Biochemist: The target is a SnoaL-like domain-containing protein from Actinomycetes, possibly just one domain of it: MPSDDDAEIRAVLLLAAFLADEGELTDYDRVYTRDATWSAGGTTQTGLEAIIAASQGRRDSGLTGAGSHNRHVTMPVSVTIDHDQAEAVSYFMFVTSTNATPQIKMFSTYRDKLRRTENGWRITERVNRPG

The starting binder is a nanobody, numbered sequentially along its chain: QVQLQESGGGLVQPGGSLRLSCTASESISGAFQLGWYRQISGKERELVARIIDEDSLIDYSDSVKGRFTITRDNTKNTVYLQMNSLKRGDTAVYYCNAIKSVKGNFEIIWGQGTQVTVSS

Here is the predicted structure of the unmutated complex.
Amino acid sequence: MPSDDDAEIRAVLLLAAFLADEGELTDYDRVYTRDATWSAGGTTQTGLEAIIAASQGRRDSGLTGAGSHNRHVTMPVSVTIDHDQAEAVSYFMFVTSTNATPQIKMFSTYRDKLRRTENGWRITERVNRPG
Amino acid sequence: QVQLQESGGGLVQPGGSLRLSCTASESISGAFQLGWYRQISGKERELVARIIDEDSLIDYSDSVKGRFTITRDNTKNTVYLQMNSLKRGDTAVYYCNAIKSVKGNFEIIWGQGTQVTVSS
């Protein structure tokens, strides 16, 4: 049966997608630790400020943001908990033109490591791989 | 790594025209977004025009609709911005932008910018 930790972790993963698409990027401290890493395609962003800056770059280009009409459709599919640490797997599709004829532009997998902090569960490491 | 180089900026009188070019170091075919943004002195960078999803959607800011036209030529790896009926308020640095999907991520590329000055 799912635990309260399982539900909280899944909520953190979903909140991360909402923040990236439409939320306040300064709220990333609700989903990432300060020393978190985010990796894709051989590039790693180290630390919360770098992760925020990368997301701000996507906002500045029109790729994300409330008026972009683009969205990550994210599904957490596996959560494994060991005391104050966890691992999660999520699939996501990046969908464009959501206010017209939607198109799937990307399918990827997040592999996440999480830790229970004094303020709740947070992502400590996210790896994005195509497929 | 895709690189973008703008050209065609300069000084022009109100009512005049300019054509900006942006040449990519790699193919622009299949790019999710090709666009032009501008930064008016003292303001945030703002959208001017963009081509989304292989010309499925062409988006213009309200301030340039009917005056500016974005086009592309895939054989020359070049994106153009035709600017007609220029106004003093169009004075800005114009930046070319491309967004490509690469291995589960997006590669967001900006040019270095070209100055357009509308003045008599």

Structural biologist: All the structures and outcomes here are computed predictions about the interface, not measurements.

Biochemist: What do E54N in CDR2 and S101L in CDR3 do together?

Structural biologist: Predicted affinity increases, and this variant becomes the parent sequence. Binder position 54 has no stable contact either way. Ser101 only grazes the target's Met106, while leucine grazes both Met106 and Lys105, and the binder's Asn105 stops packing on target Ala40. These small shifts don't explain the gain or single out either substitution.

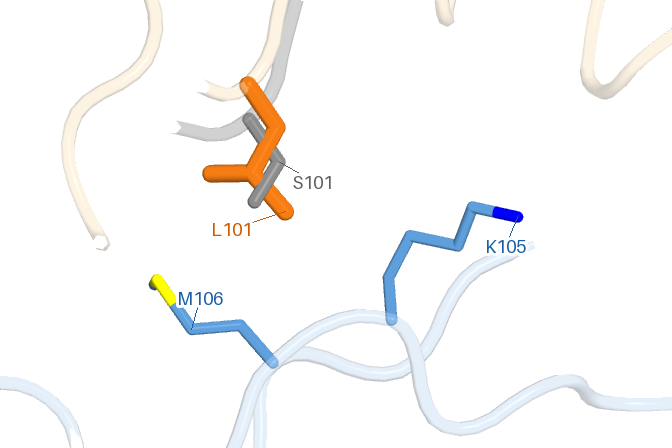
S101L beside target Lys105 and Met106, with the old side chain gray, the new one orange and target residues blue. Each close-up shows one of several predicted models, with close polar atoms joined by dashes; only those that persist from model to model count as bonds in the text.

Biochemist: How about K103R with I108T, both in CDR3?

Structural biologist: The variant ranks far worse, with no reliable bound arrangement predicted. In the parent sequence, Lys103 hardly reaches the target's Pro130, whereas Ile108 packs against Arg58 and Ser61 on a target helix. A smaller, more polar threonine may cover that surface poorly, though the pair can't establish the cause.

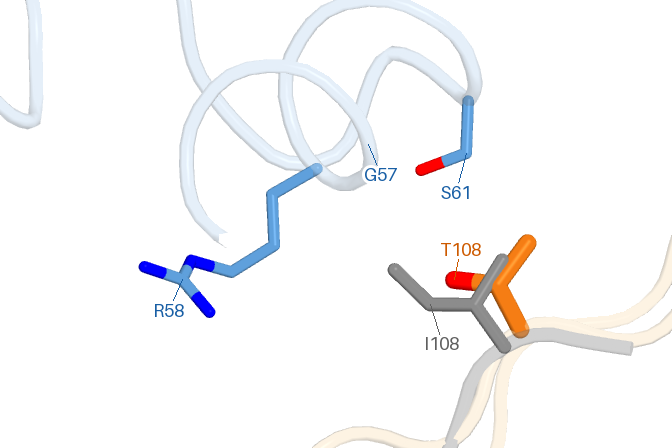
I108T with target Gly57, Arg58 and Ser61.

Biochemist: And D53T in CDR2 with N105G in CDR3?

Structural biologist: That is computed to be unfavorable. The binder's Asp53 forms a salt bridge with target Lys105, which neutral threonine cannot replace, and binder Phe32 also stops packing on that lysine. Binder position 105 merely trades faint contacts with target Ala40 and Thr43 for one with Met106. The missing charge is a plausible cause, but glycine could also loosen the loop.

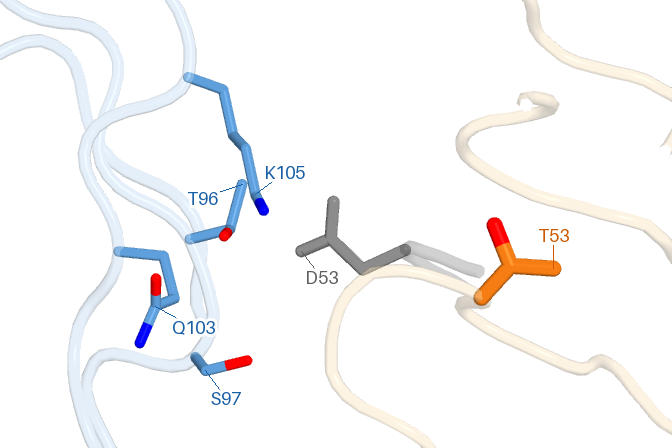
D53T with target Thr96, Ser97, Gln103 and Lys105.

Biochemist: What happens with S56I alone, in CDR2?

Structural biologist: Predicted affinity decreases, so the serine stays. It has no lasting contact, while isoleucine packs against the target's Gln103. The contacts don't account for the loss, and they show that touching more of the target need not help.

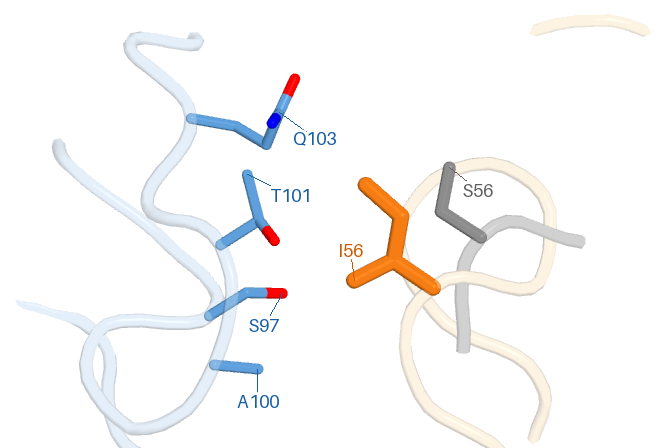
S56I with target Ser97, Ala100, Thr101 and Gln103.

Biochemist: What about G104L and F106Y in CDR3?

Structural biologist: They are predicted to be severely damaging, and the complex can't be modelled with confidence. The binder's Phe106 normally lies on a hydrophobic patch of target Leu63, Phe94 and Met106, where a tyrosine hydroxyl might be buried without a partner. Binder Gly104 skims target Met106, Asn128 and Pro130, and leucine could alter the loop there. Either may contribute.

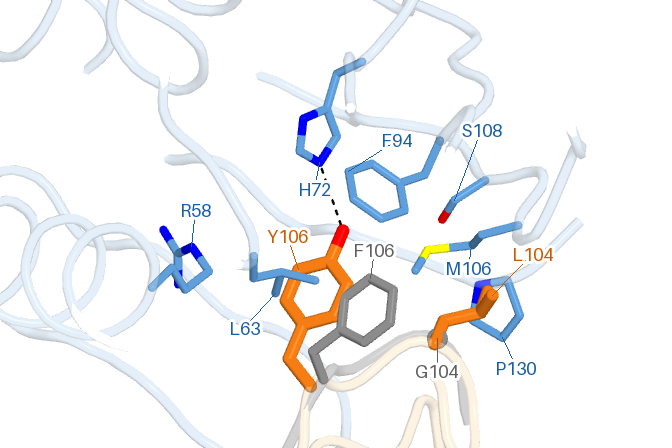
F106Y and G104L with target residues including Leu63, Phe94, Met106 and Pro130.

Biochemist: Suppose the only substitution is L101N.

Structural biologist: It ranks worse. Asparagine brushes the target's Lys105 and Met106 just as leucine does. The binder even gains a backbone hydrogen bond from Gly104 to target Asn128, and its Asn105 packs on target Ala40 again. Perhaps an amide suits those long aliphatic neighbors less well, but the contacts give no clear reason.

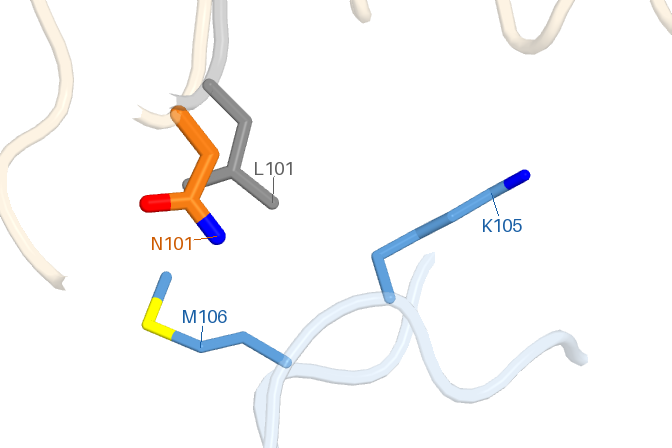
L101N beside target Lys105 and Met106.

Biochemist: How does L57R in CDR2 fare?

Structural biologist: It is predicted to be advantageous and joins the parent sequence. Leucine makes no consistent contact. Arginine reaches a target loop, hydrogen bonding to the Ser68 backbone, and both bonds to and packs against target Ser97. Its length and hydrogen bond donors seem well matched to this polar surface. Elsewhere, binder Arg50 gains a bond to the same Ser68 backbone, Asp55 forms a salt bridge with target Lys105, and Asn105 packs on target Ala40.

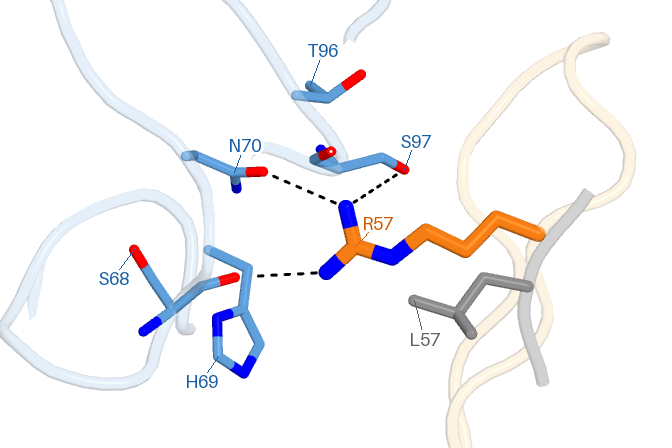
L57R with target Ser68, His69, Asn70, Thr96 and Ser97.

Biochemist: What of N97Y with I108F, in CDR3?

Structural biologist: Predicted affinity decreases sharply, and no trustworthy binding geometry emerges. The binder's Asn97 lightly touches target Ser61, and Ile108 rests on that serine and Arg58. Two new aromatic rings beside the same stretch of helix may crowd it, although that is only an inference.

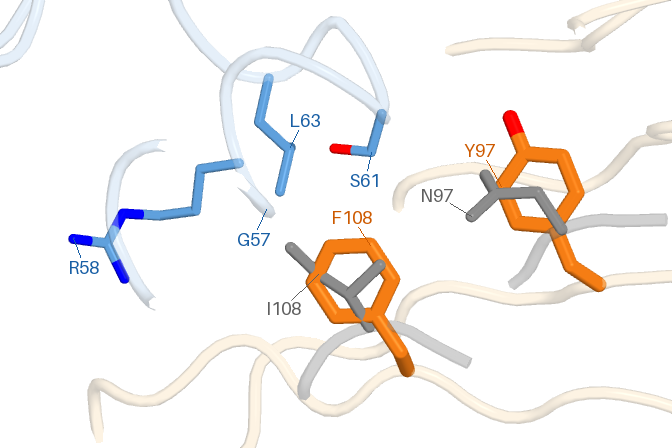
I108F and N97Y with target Gly57, Arg58, Ser61 and Leu63.

Biochemist: And R57L together with N105S?

Structural biologist: This variant ranks worse. Leucine gives up the arginine's bonds to target Ser68 and Ser97, and binder Arg50 loses its Ser68 bond too. The salt bridge to target Lys105 passes from binder Asp55 to Asp53, and Ser105 only grazes target Ala40, where asparagine packs. Since L57R alone is favorable, undoing it probably accounts for much of the loss.

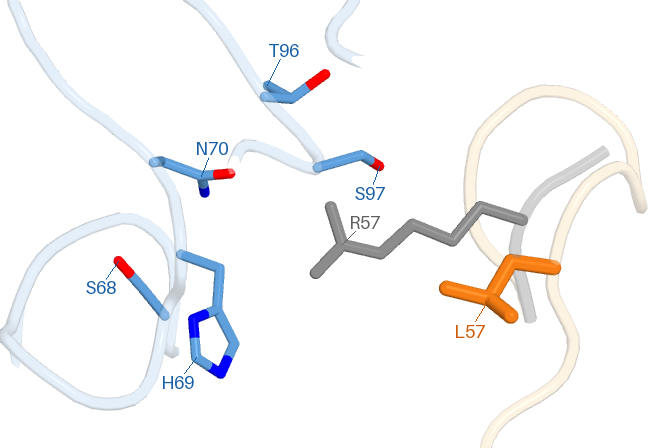
R57L with target Ser68, His69, Asn70, Thr96 and Ser97.

Biochemist: What if R57T is paired with G104Y?

Structural biologist: The pair is computed to be unfavorable. The short threonine keeps only a faint contact with target Ser97. Binder Arg50 loses its bonds to the target's Gly62 and Ser68 backbones, and framework Tyr37 stops packing on target Ser61. Binder Tyr104 now packs on target Pro130, and Asp53 forms a salt bridge with target Lys105, but these apparently don't compensate.

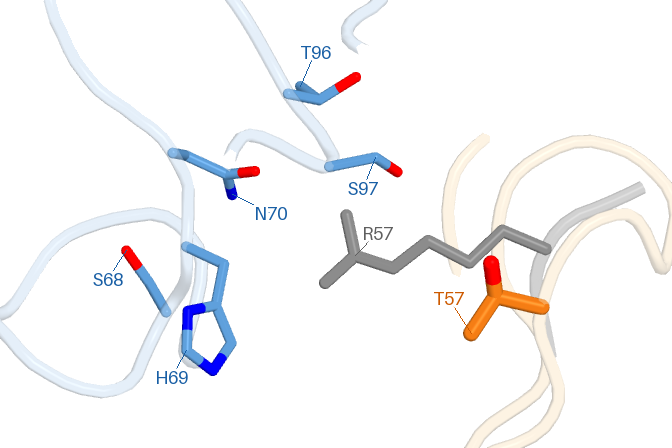
R57T with target Ser68, His69, Asn70, Thr96 and Ser97.

Biochemist: How do L101I and V102F in CDR3 compare?

Structural biologist: They are predicted to be tolerated, ranking about level with the parent sequence, which stays as it is. Isoleucine packs on the target's Met106, which leucine only brushes. Phenylalanine just reaches target Gly41, where valine has no regular contact. The extra hydrophobic contact brings no net benefit.

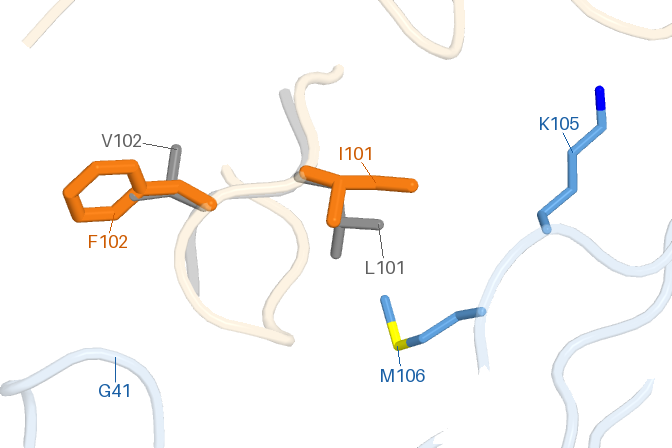
L101I and V102F with target Gly41, Lys105 and Met106.

Biochemist: What about I52V with S56I in CDR2?

Structural biologist: Predicted affinity increases, and both are carried forward. Val52 lightly touches target Ser97, where Ile52 has no stable contact, and Ile56 again packs on target Gln103. The binder's Asp53 gains hydrogen bonds to target Thr96 and Ser97 and packs on Gln103, although the Asp55 salt bridge and Asn105's packing on target Ala40 disappear. S56I alone is unfavorable in the earlier parent sequence, so its effect may depend on Val52, Arg57 or both reshaping the loop.

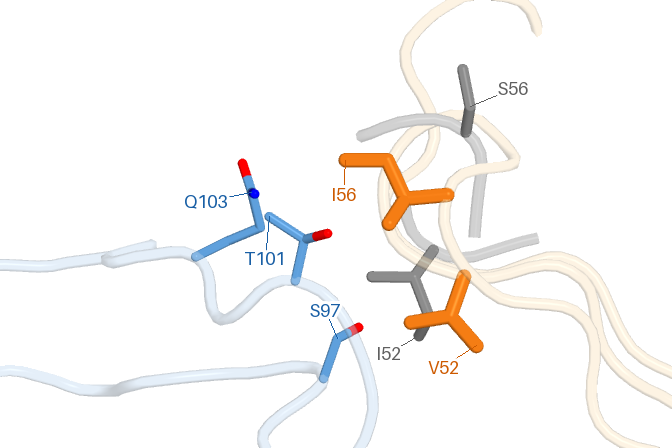
S56I and I52V with target Ser97, Thr101 and Gln103.

Biochemist: And L101T with N105D in CDR3?

Structural biologist: The variant ranks better and becomes the parent sequence. Leucine by now packs on target Lys105, whereas threonine only skims it and Met106. At binder position 105, faint contacts with target Ala40 and Gly41 become faint ones with Ala40 and Met106. Over in CDR2, Ile56 gains packing on the target's Thr101. The substituted residues' own contacts don't explain the improvement, and neither can be credited alone.

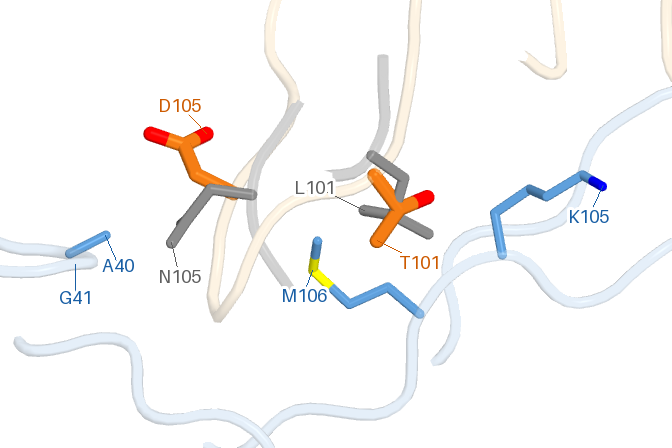
L101T and N105D with target Ala40, Gly41, Lys105 and Met106.

Biochemist: What comes of F106I with I108W?

Structural biologist: They are predicted to be damaging. Binder Ile106 still packs on target Leu63, Phe94 and Met106, but loses phenylalanine's contact with Lys105. Trp108 adds target Gly57 and Leu63 to Arg58 and Ser61. Binder Asn97 and Ile99 gain contacts with Ser61, while Tyr37 stops packing there and Arg57 loses a hydrogen bond to target Asn70. The larger ring may shift the binder, or the smaller isoleucine may fill its patch less well.

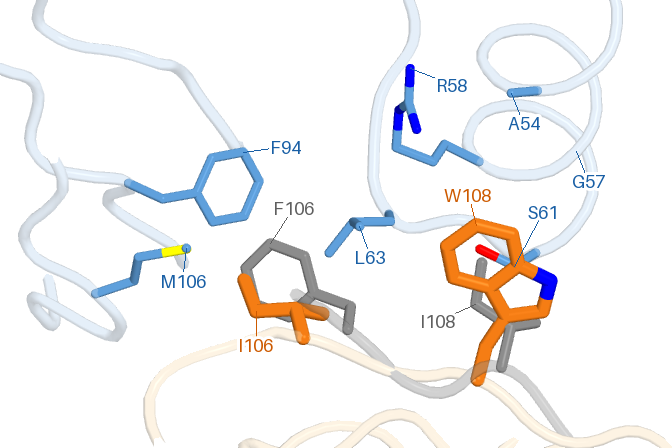
F106I and I108W with target residues including Arg58, Ser61, Leu63, Phe94 and Met106.

Biochemist: What if F106I comes with F32E in CDR1?

Structural biologist: That ranks far worse. The binder's Phe32 packs on target Leu63, Thr96 and Lys105, and glutamate retains only the lysine contact. Ile106 again misses that lysine. Binder Arg50, Ile56 and Arg57 also lose contacts with target Ser68, Thr101 and Asn70, respectively. Removing both rings and putting a charge near Leu63 probably undermines the hydrophobic center of the interface.

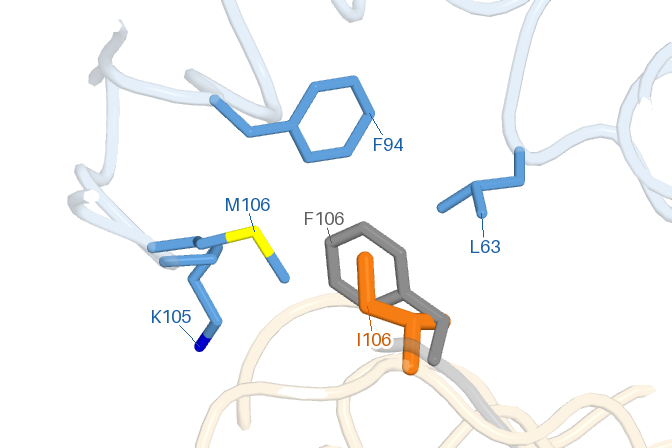
F106I with target Leu63, Phe94, Lys105 and Met106.

Biochemist: And I108T by itself?

Structural biologist: It is computed to be strongly unfavorable. Threonine keeps the contact with target Ser61 but loses Arg58. Binder Ile56 comes away from target Thr101 and Phe106 from target Lys105, despite new Ser61 contacts from binder Asn97 and Ile99. Isoleucine's nonpolar bulk seems needed against the helix, and this substitution could be enough to explain the earlier result with K103R.

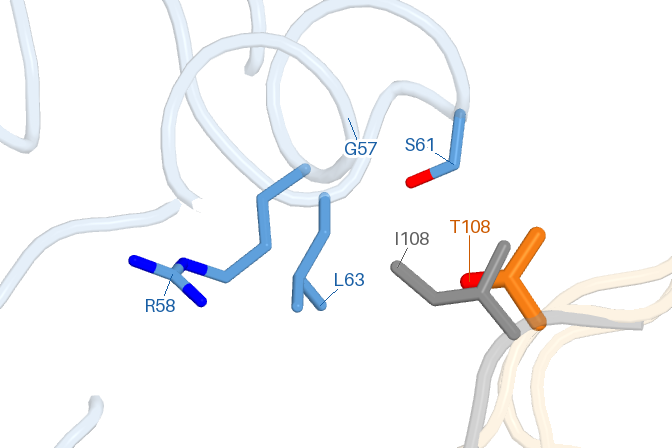
I108T with target Gly57, Arg58, Ser61 and Leu63.

Biochemist: Which design is best overall?

Structural biologist: The parent sequence carrying I52V, E54N, S56I, L57R, S101T and N105D relative to the start. It ranks far better than the starting nanobody, and its interface is predicted with confidence.

Its sequence is: QVQLQESGGGLVQPGGSLRLSCTASESISGAFQLGWYRQISGKERELVARIVDNDIRIDYSDSVKGRFTITRDNTKNTVYLQMNSLKRGDTAVYYCNAIKTVKGDFEIIWGQGTQVTVSS

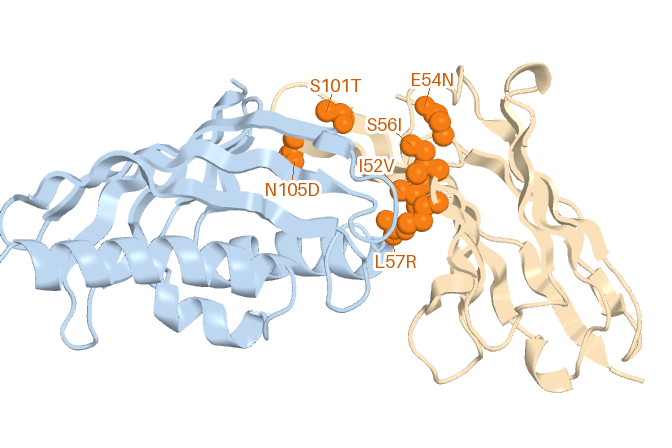
The final complex, with the target pale blue, the binder pale orange and side chains that differ from the start as orange spheres.

Biochemist: So what does this target want from a binder?

Structural biologist: The predictions favor a hydrophobic center, with binder Phe32, Ile99 and Phe106 around target Leu63, and Phe106 extending over target Phe94 and Met106. Against the helix bearing Arg58 and Ser61, they favor a medium-sized nonpolar isoleucine at binder position 108. The binder's Gln33 and Tyr37 hydrogen bond to that Ser61 backbone and Trp110 packs on the serine, though none of these is varied.

On the polar side, they favor long hydrogen bond donors: binder Arg57 reaching target Ser68, Asn70 and Ser97, supported by Arg50 at the Gly62 and Ser68 backbones. An acidic Asp53 suits target Lys105, Thr96 and Ser97. Binder Ile56 packs on target Thr101 and Gln103, but appears useful only with suitable neighbors. Binder positions 101 and 105 make light contacts and offer no simple rule.

The clearest thing to avoid is threonine at binder position 108. Variants that replace Phe32, Phe106, Asp53 or Arg57, enlarge Gly104, or put an aromatic ring at 97 or 108 also rank worse, although each comes with a second substitution. Extra contact alone is no guarantee of higher predicted affinity.